Substitutions in an antibody Fv against a Microbacteriaceae endonuclease domain-containing protein

The target was an endonuclease domain-containing protein from Microbacteriaceae, possibly a single domain of it: MVRFRLRRLGIGVRCQVTIGGVGRVDFVIGDCLILEADGGTHDGDGRHRDRVRDATAMALGFVTLRFDTAQILHDWPLVEAAVLAALDRGLHLSV

The starting antibody Fv, numbered sequentially along each chain, was: VH: QVQLVQSGAEVKKPGASVKVSCKASGYGSFVYYINWVRQAPGQGLEWMGNIALSEDDTNYNEKFKNRVTMTRDTSTSTVYMELSSLRSEDTAVYYCARAYRASLAYWGQGTLVTVSS VL: DIVMTQSPDSLAVSLGERATINCKSSQSLYDSLYKKDFLTWYQQKPGQPPKLLIYWADIRFSGVPDRFSGSGSGTDFTLTISSLQAEDVAVYYCQNYDVDGSTFGGGTKVEIK

A model of the two together, with the target as the first chain:
């Protein structure tokens, strides 16, 4: 689980966060960094909905990192590198 | 620049409580766990527990769990450690420290708490 | 709870000579997910907070001189100062880090002989 792995490094994360105008997202790091774990296969409608959600969140001042569940389970170094890079750039901080 | 600034020294009587503050500032500090570590005069380092600034998560050393409470104020990026039922052996310097890659990279200046009759 | 045992308790080394500090943990500190040992070394000088030297057993923190190195794995770890300088006089601590519980070693005081 994402929260467990990030906590091992000393990084806090909120789970299952409801954001007005966006809906419930899997994880929020800091003020505005969203991390989404997409379960398995999405059909074309599911991928469209994700793109709409990500664009809506961006308009509201959030940044979304979206990964397949397979990346989280089997390529955690990629996910970790992306999260750490986002934190280094301050993408989790509201203006 | 990451900076942790703690509240000033305290003198307390046995049985009282003390509340030490730690204000975390600097890039990215907001998301990291803040740890509390104490050091009695001439002694080693003792981990007391931690708290996340970004979420409501606290973890306490079993030794202190019945006497320690850690809280946060996210609007000021400040955490607090309160130790109750003070004894003379609680005389120590209390440090806050920010996590970094499973280590404590950034430390506050320390807060001396003296417990004397 | 994990017990962290440091040796020696104190160490006197001539300037320019090698200093070696050992740390043993009661359990393996190896994390199979990160493929790292969660062992940290700190330096503390009188009147100062500790300073991070080495994390994940063998990685120097930013700004730490090259003369400091960490080695070991599992339960047995070593901090080495390859050529002791006057400013290296301090107490050195090892630590296992875990967000749910951390333990420090008892410390090793390093002095100039």
């Amino acid at each position: 689980m994402v929260r467990f792995r990030l906590r091992r490094l000393g990084i806090g994360v909120r789970c299952q966060v409801t954001i007005g105008g966006v809906g419930r997202v899997d994880f929020v790091i800091g003020d505005c960094l969203i991390l989404e774990a997409d379960g398995g296969t999405h059909d074309g409608d599911g991928r469209h909905r994700d793109r709409v959600r990500d664009a809506t969140a961006m308009a509201l001042g959030f940044v979304t990192l979206r990964f397949d569940t397979a990346q989280i389970l089997h390529d955690w170094p990629l996910v970790e590198a992306a999260v750490l890079a986002a934190l280094d750039r301050g993408l989790h901080l509201s203006v | 620049q990451v900076q942790l600034v703690q509240s000033g020294a305290e003198v307390k009587k046995p049985g009282a409580s003390v509340k030490v503050s730690c204000k975390a500032s600097g890039y990215g500090s907001f998301v990291y766990y803040i740890n509390w570590v104490r050091q009695a005069p001439g002694q080693g380092l003792e981990w007391m527990g931690n708290i996340a600034l970004s979420e409501d998560d606290t973890n306490y050393n079993e030794k202190f769990k019945n006497r320690v409470t850690m809280t946060r104020d996210t609007s000021t990026s400040t955490v607090y450690m309160e130790l109750s039922s003070l004894r003379s052996e609680d005389t120590a310097v209390y440090y806050c420290a920010r996590a970094y890659r499973a280590s404590l990279a950034y430390w506050g200046q320390g807060t001396l708490v003296t417990v004397s009759s | 709870d994990i017990v962290m045992t440091q040796s020696p308790d104190s160490l006197a080394v001539s300037l320019g000579e090698r200093a070696t500090i050992n740390c043993k943990s009661s359990q393996s500190l190896y994390d199979s997910l990160y493929k790292k040992d969660f062992l940290t070394w700190y330096q503390q000088k009188p009147g100062q907070p500790p300073k991070l030297l080495i994390y994940w057993a063998d990685i120097r923190f930013s700004g730490v001189p090259d003369r400091f190195s960490g080695s070991g794995s599992g339960t047995d770890f070593t901090l080495t100062i390859s050529s002791l300088q006057a400013e290296d006089v301090a107490v050195y601590y090892c630590q296992n880090y875990d967000v749910d519980g951390s333990t420090f070693g008892g410390g090793t005081k390093v002095e100039i002989k």

All structures and effects on binding came from computation, and none was measured by experiment.

The first trial made heavy S54N in CDR-H2, where serine only grazed target G12, V13 and R14. The variant was predicted to keep its affinity, so the starting design remained the incumbent, the best design so far. Asparagine lay against target G12 and hydrogen-bonded to its backbone, perhaps gaining no more than it cost to shed water.

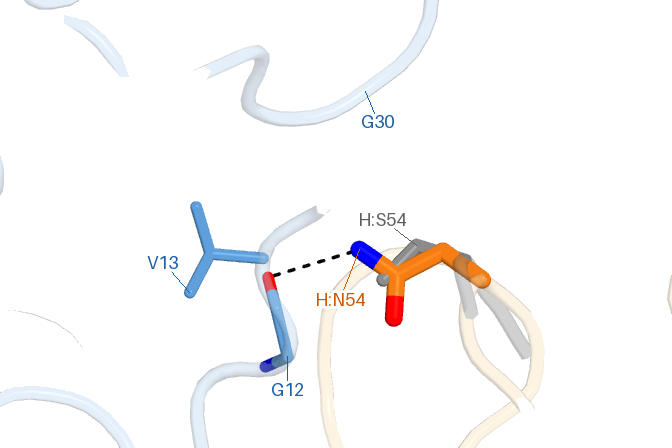
Heavy S54N near target G12, V13 and G30, with the old side chain gray, the new one orange and target residues blue. Throughout, dashed lines are the polar contacts of just the one model drawn; the text counts only contacts that most of the models share.

Trial 2 made light D98N in CDR-L3, where aspartate formed a salt bridge with target R8. Compared with the incumbent, the substitution was predicted to preserve affinity, and it was not adopted. The neutral amide hardly reached the arginine, suggesting that this salt bridge contributed little.

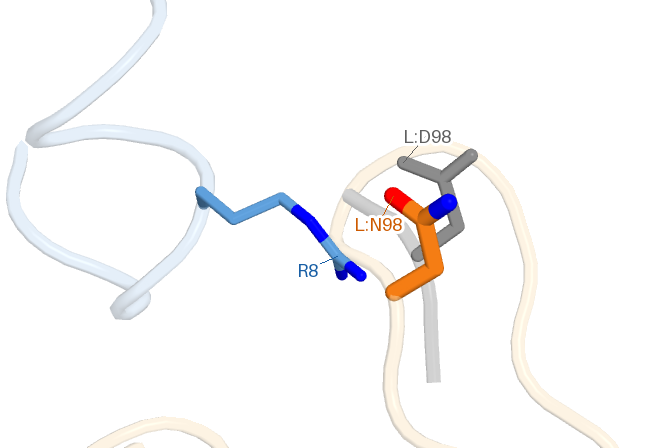
Light D98N beside target R8.

Trial 3 made heavy F30Y in CDR-H1, where phenylalanine rested on target G30 and D31. With this substitution, affinity was expected to stay about level, and the incumbent stood. Tyrosine touched target G30 and L93 and hydrogen-bonded to target D31, but its hydroxyl may simply have traded water for an equivalent partner.

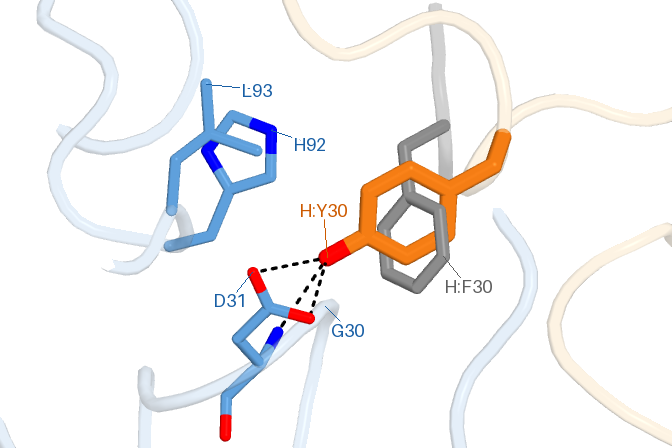
Heavy F30Y with target G30, D31, H92 and L93.

Trial 4 returned to the CDR-L3 aspartate paired with target R8, making light D98Y. Once it was made, the binder was predicted to grip more loosely than the incumbent, so aspartate stayed. The tyrosine could not be placed reliably. Since asparagine had been tolerated, bulk was a likelier cause than lost charge.

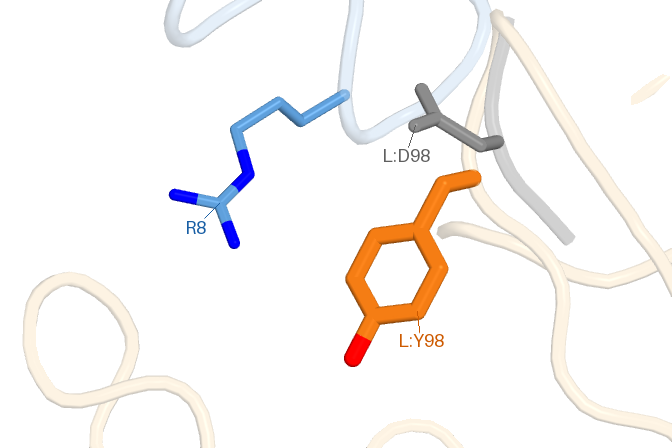
Light D98Y beside target R8.

Trial 5 made heavy A102G in CDR-H3, where alanine shared a backbone hydrogen bond with target L9. The variant gained predicted affinity and became the incumbent. Glycine kept that bond, while heavy R101 newly touched target L84, light Y34 reached target R8, and light F38 reached target L9. Removing the methyl group probably let the surrounding loops settle closer.

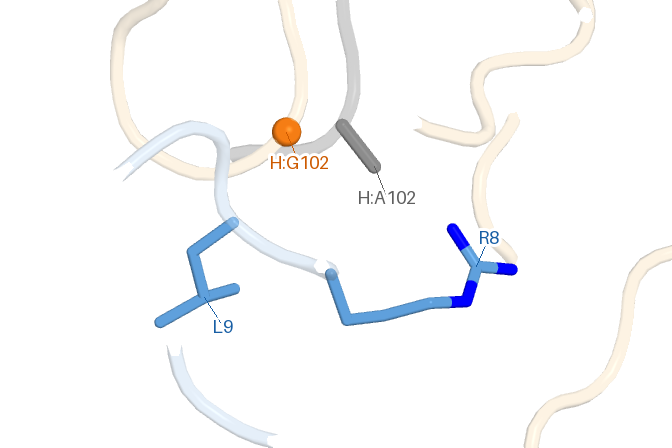
Heavy A102G with target R8 and L9.

Trial 6 made heavy G102E, replacing the glycine now bonded to target L9. Relative to the incumbent, it was predicted to reduce affinity and was discarded. Glutamate leaned on target R8 without keeping the backbone bond, and heavy R101 switched its salt bridge from target D88 to E80. The longer, charged side chain apparently displaced the loop.

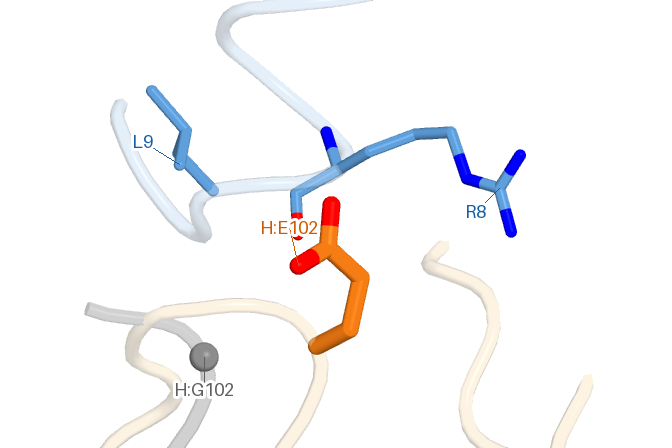
Heavy G102E with target R8 and L9.

Trial 7 made light V99P in CDR-L3, where valine lay against target R7. With proline there, affinity was expected to increase, and it joined heavy G102 in the incumbent. Proline contacted both target R7 and R8, and its ring may have steadied the loop. Light D98 lost its salt bridge to target R8, again suggesting that it was dispensable, and heavy Y33 lost its hydrogen bond to target R7.

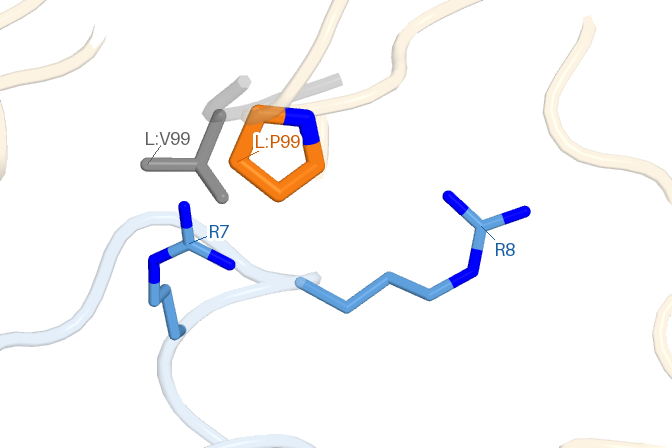
Light V99P with target R7 and R8.

Trial 8 made heavy Y32I in CDR-H1, where tyrosine packed against target I11. After this substitution, the modelled grip was far looser than the incumbent's, and tyrosine was retained. Isoleucine left target I11 and only brushed G10. Although hydrophobic, the short, branched side chain probably could not match the ring's reach.

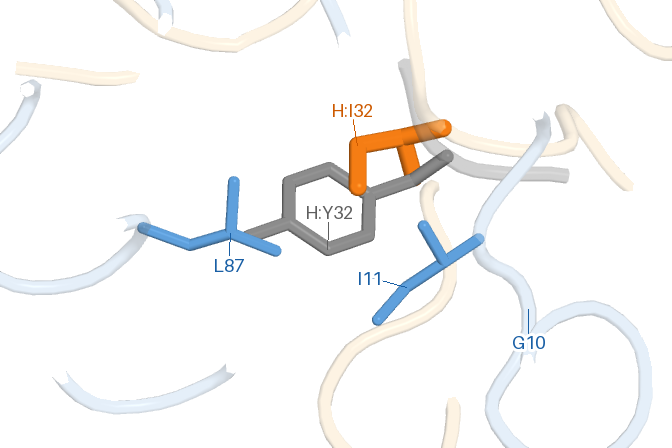
Heavy Y32I with target G10, I11 and L87.

Trial 9 made light D100K in CDR-L3, where aspartate formed a salt bridge with target R7. The variant was predicted to lose affinity and was dropped. Lysine found no stable partner, and heavy N59 lost its hydrogen bond to target R7. A positive charge likely suited this arginine-rich helix poorly, even though heavy E55 picked up a bridge to the same arginine.

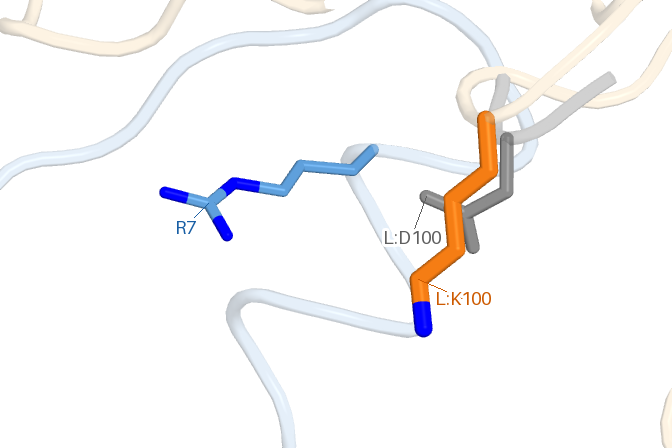
Light D100K beside target R7.

Trial 10 made heavy D57S in CDR-H2, where aspartate bridged target R3 and R7. Against the incumbent, it was computed to reduce affinity, so it was rejected. Serine scarcely met either arginine, presumably being too short and lacking the charge to hold them.

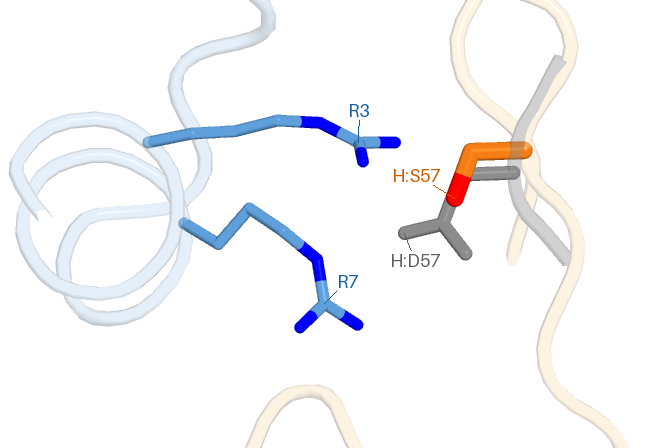
Heavy D57S with target R3 and R7.

Trial 11 made light F38L in CDR-L1, where phenylalanine lay across target R8 and L9. With leucine, affinity was expected to fall sharply, and the incumbent stood. Leucine touched only target R8, while light Y34 lost its hydrogen bond to the target R5 backbone and heavy R101 its bridge to target D88. The ring seemed to support the interface beyond its own contacts.

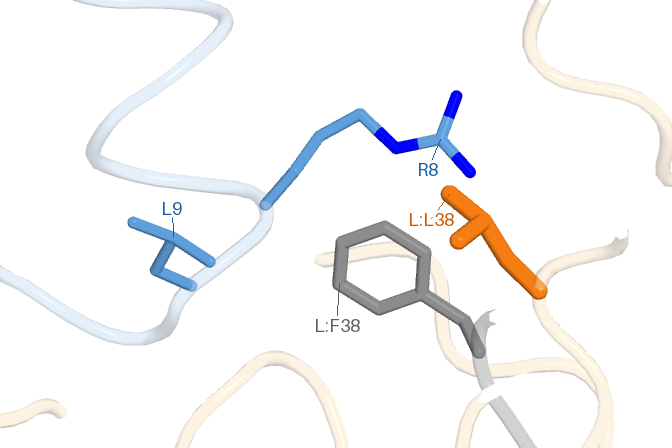
Light F38L with target R8 and L9.

Trial 12 made light W56Y in CDR-L2, where tryptophan rested on target L84. Once changed, the binder was predicted to hold less tightly than the incumbent, so tryptophan stayed. Tyrosine hydrogen-bonded to target E80 instead, and light K36 lost its salt bridge to that glutamate. The new bond probably could not repay the lost packing and charge pairing.

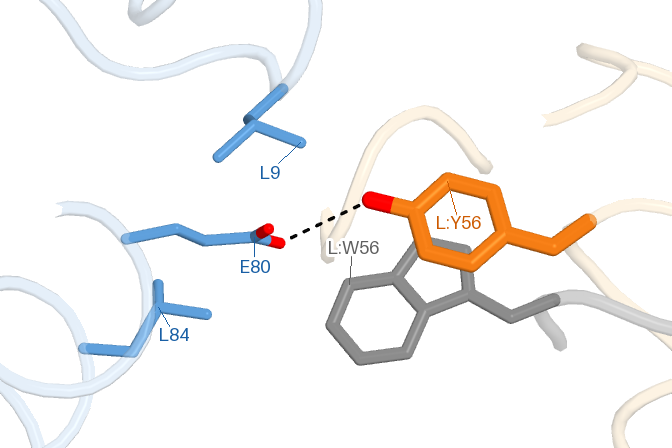
Light W56Y with target L9, E80 and L84.

Trial 13 made heavy D57N, revisiting the CDR-H2 aspartate that bridged target R3 and R7. The variant lost predicted affinity and was set aside. Asparagine, like serine, made only glancing contact with the arginines. Because it is nearly the size of aspartate, this pointed to charge as the property that mattered.

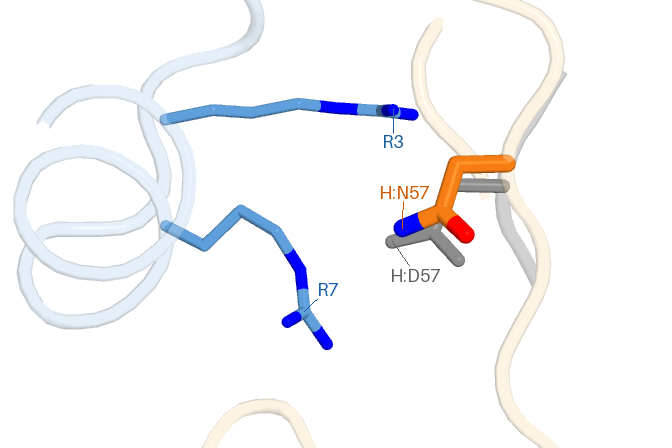
Heavy D57N with target R3 and R7.

Trial 14 made heavy G102Y at the CDR-H3 glycine bonded to the target L9 backbone. Compared with the incumbent, it was predicted to weaken binding and was not kept. Tyrosine touched target L9 and E80 and hydrogen-bonded to the latter, but the backbone bond vanished and light Y34 lost its hold on target R5 and R8. Accommodating the ring apparently cost more than it returned.

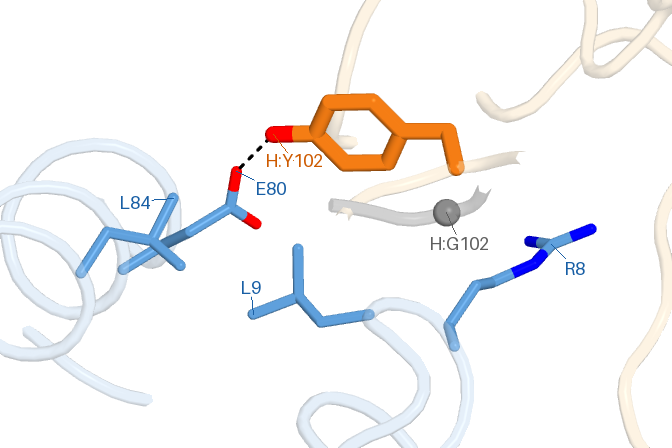
Heavy G102Y with target R8, L9, E80 and L84.

Trial 15 made heavy G102N at the same backbone partner of target L9. With asparagine, affinity was expected to decrease greatly, and glycine remained. Asparagine bonded to the backbone of target R8 instead of L9, and light Y34 again lost contacts. Crowding seemed likely, though the contacts did not explain why it fared worse than the larger tyrosine.

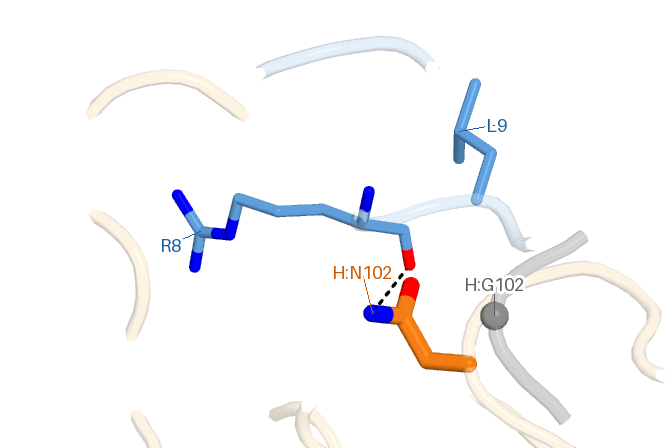
Heavy G102N with target R8 and L9.

Trial 16 made light Y34D in CDR-L1, where tyrosine hydrogen-bonded to the target R5 backbone and touched target R5, R8, L9 and W76. Once it was made, the binder was predicted to grip more tightly, and it became the incumbent. Aspartate packed against and hydrogen-bonded to target W76, despite the like charge of target E80 nearby. Light D31 gained a salt bridge to target R5, light Y97 reached target R8, and heavy Y33 regained its bond to target R7. The benefit may thus have come from other residues settling in.

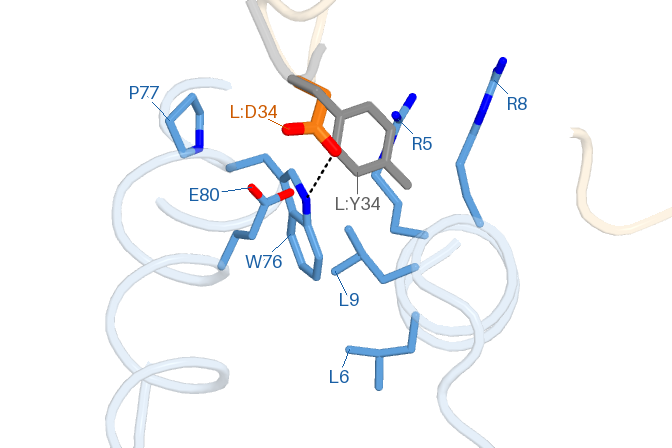
Light Y34D with target R5, R8, L9, W76 and E80.

Trial 17 made heavy E55F in CDR-H2, where glutamate bridged target R3, touched G12 and hydrogen-bonded to the V13 backbone. The variant was predicted to lose affinity and was discarded. Phenylalanine lay against target G12 and V13, which probably did not compensate for the lost polar interactions.

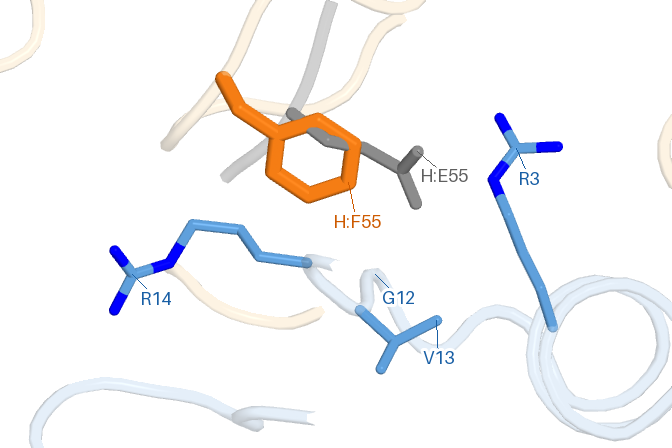
Heavy E55F with target R3, G12, V13 and R14.

Trial 18 made heavy G102F, where glycine still bonded to the target L9 backbone. Relative to the incumbent, it was predicted to reduce affinity severely and was rejected. Phenylalanine touched target L9 but lost the backbone bond, while light K35 and K36 parted from target P77 and E80, respectively. Bulk here again appeared to disturb CDR-L1.

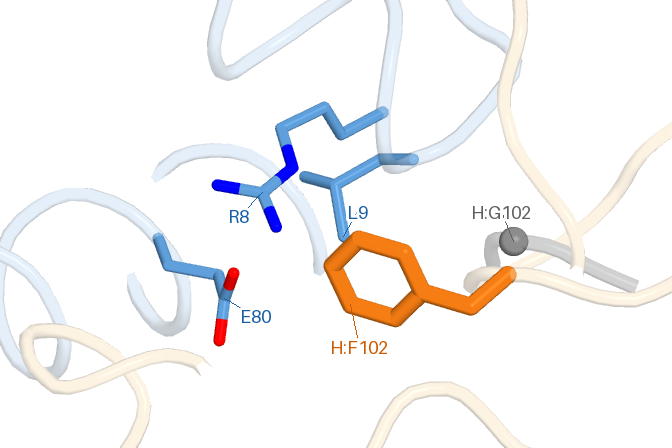
Heavy G102F with target R8, L9 and E80.

The best design overall carried heavy A102G, light V99P and light Y34D. Its interface was modelled with confidence, and it was predicted to bind far better than the start.

Its sequence was: VH: QVQLVQSGAEVKKPGASVKVSCKASGYGSFVYYINWVRQAPGQGLEWMGNIALSEDDTNYNEKFKNRVTMTRDTSTSTVYMELSSLRSEDTAVYYCARAYRGSLAYWGQGTLVTVSS VL: DIVMTQSPDSLAVSLGERATINCKSSQSLYDSLDKKDFLTWYQQKPGQPPKLLIYWADIRFSGVPDRFSGSGSGTDFTLTISSLQAEDVAVYYCQNYDPDGSTFGGGTKVEIK

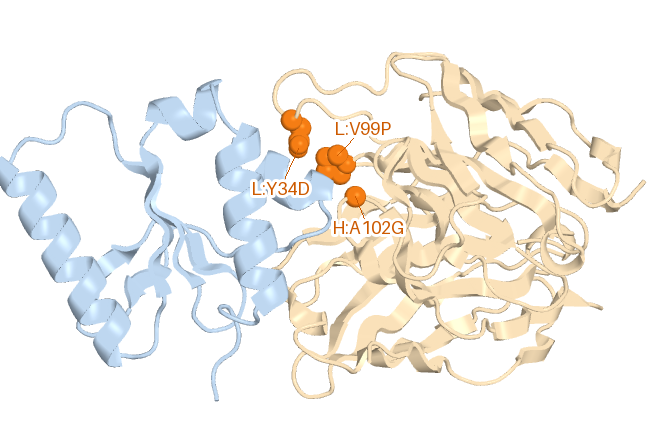
The final complex, with the target pale blue, the binder pale orange and the side chains that differ from the start as orange spheres.

The predictions favored acidic side chains facing the target's arginine-rich helix: heavy E55 at target R3, heavy D57 at target R3 and R7, and light D100 at target R7. The charge of light D98 seemed optional. They also favored keeping the aromatic rings of heavy Y32 against target I11, light F38 against target R8 and light W56 against target L84. Close fit appeared to call for glycine at heavy 102, backbone-bonded to target L9, proline at light 99 against target R7 and R8, and the compact aspartate at light 34 beside target W76.

The changes to avoid, by these predictions, were enlarging heavy 102 or light 98, shrinking those aromatic residues, and removing or reversing the charge at heavy 55, heavy 57 or light 100. Extra hydrogen bonds at heavy 30 and 54 brought no predicted gain.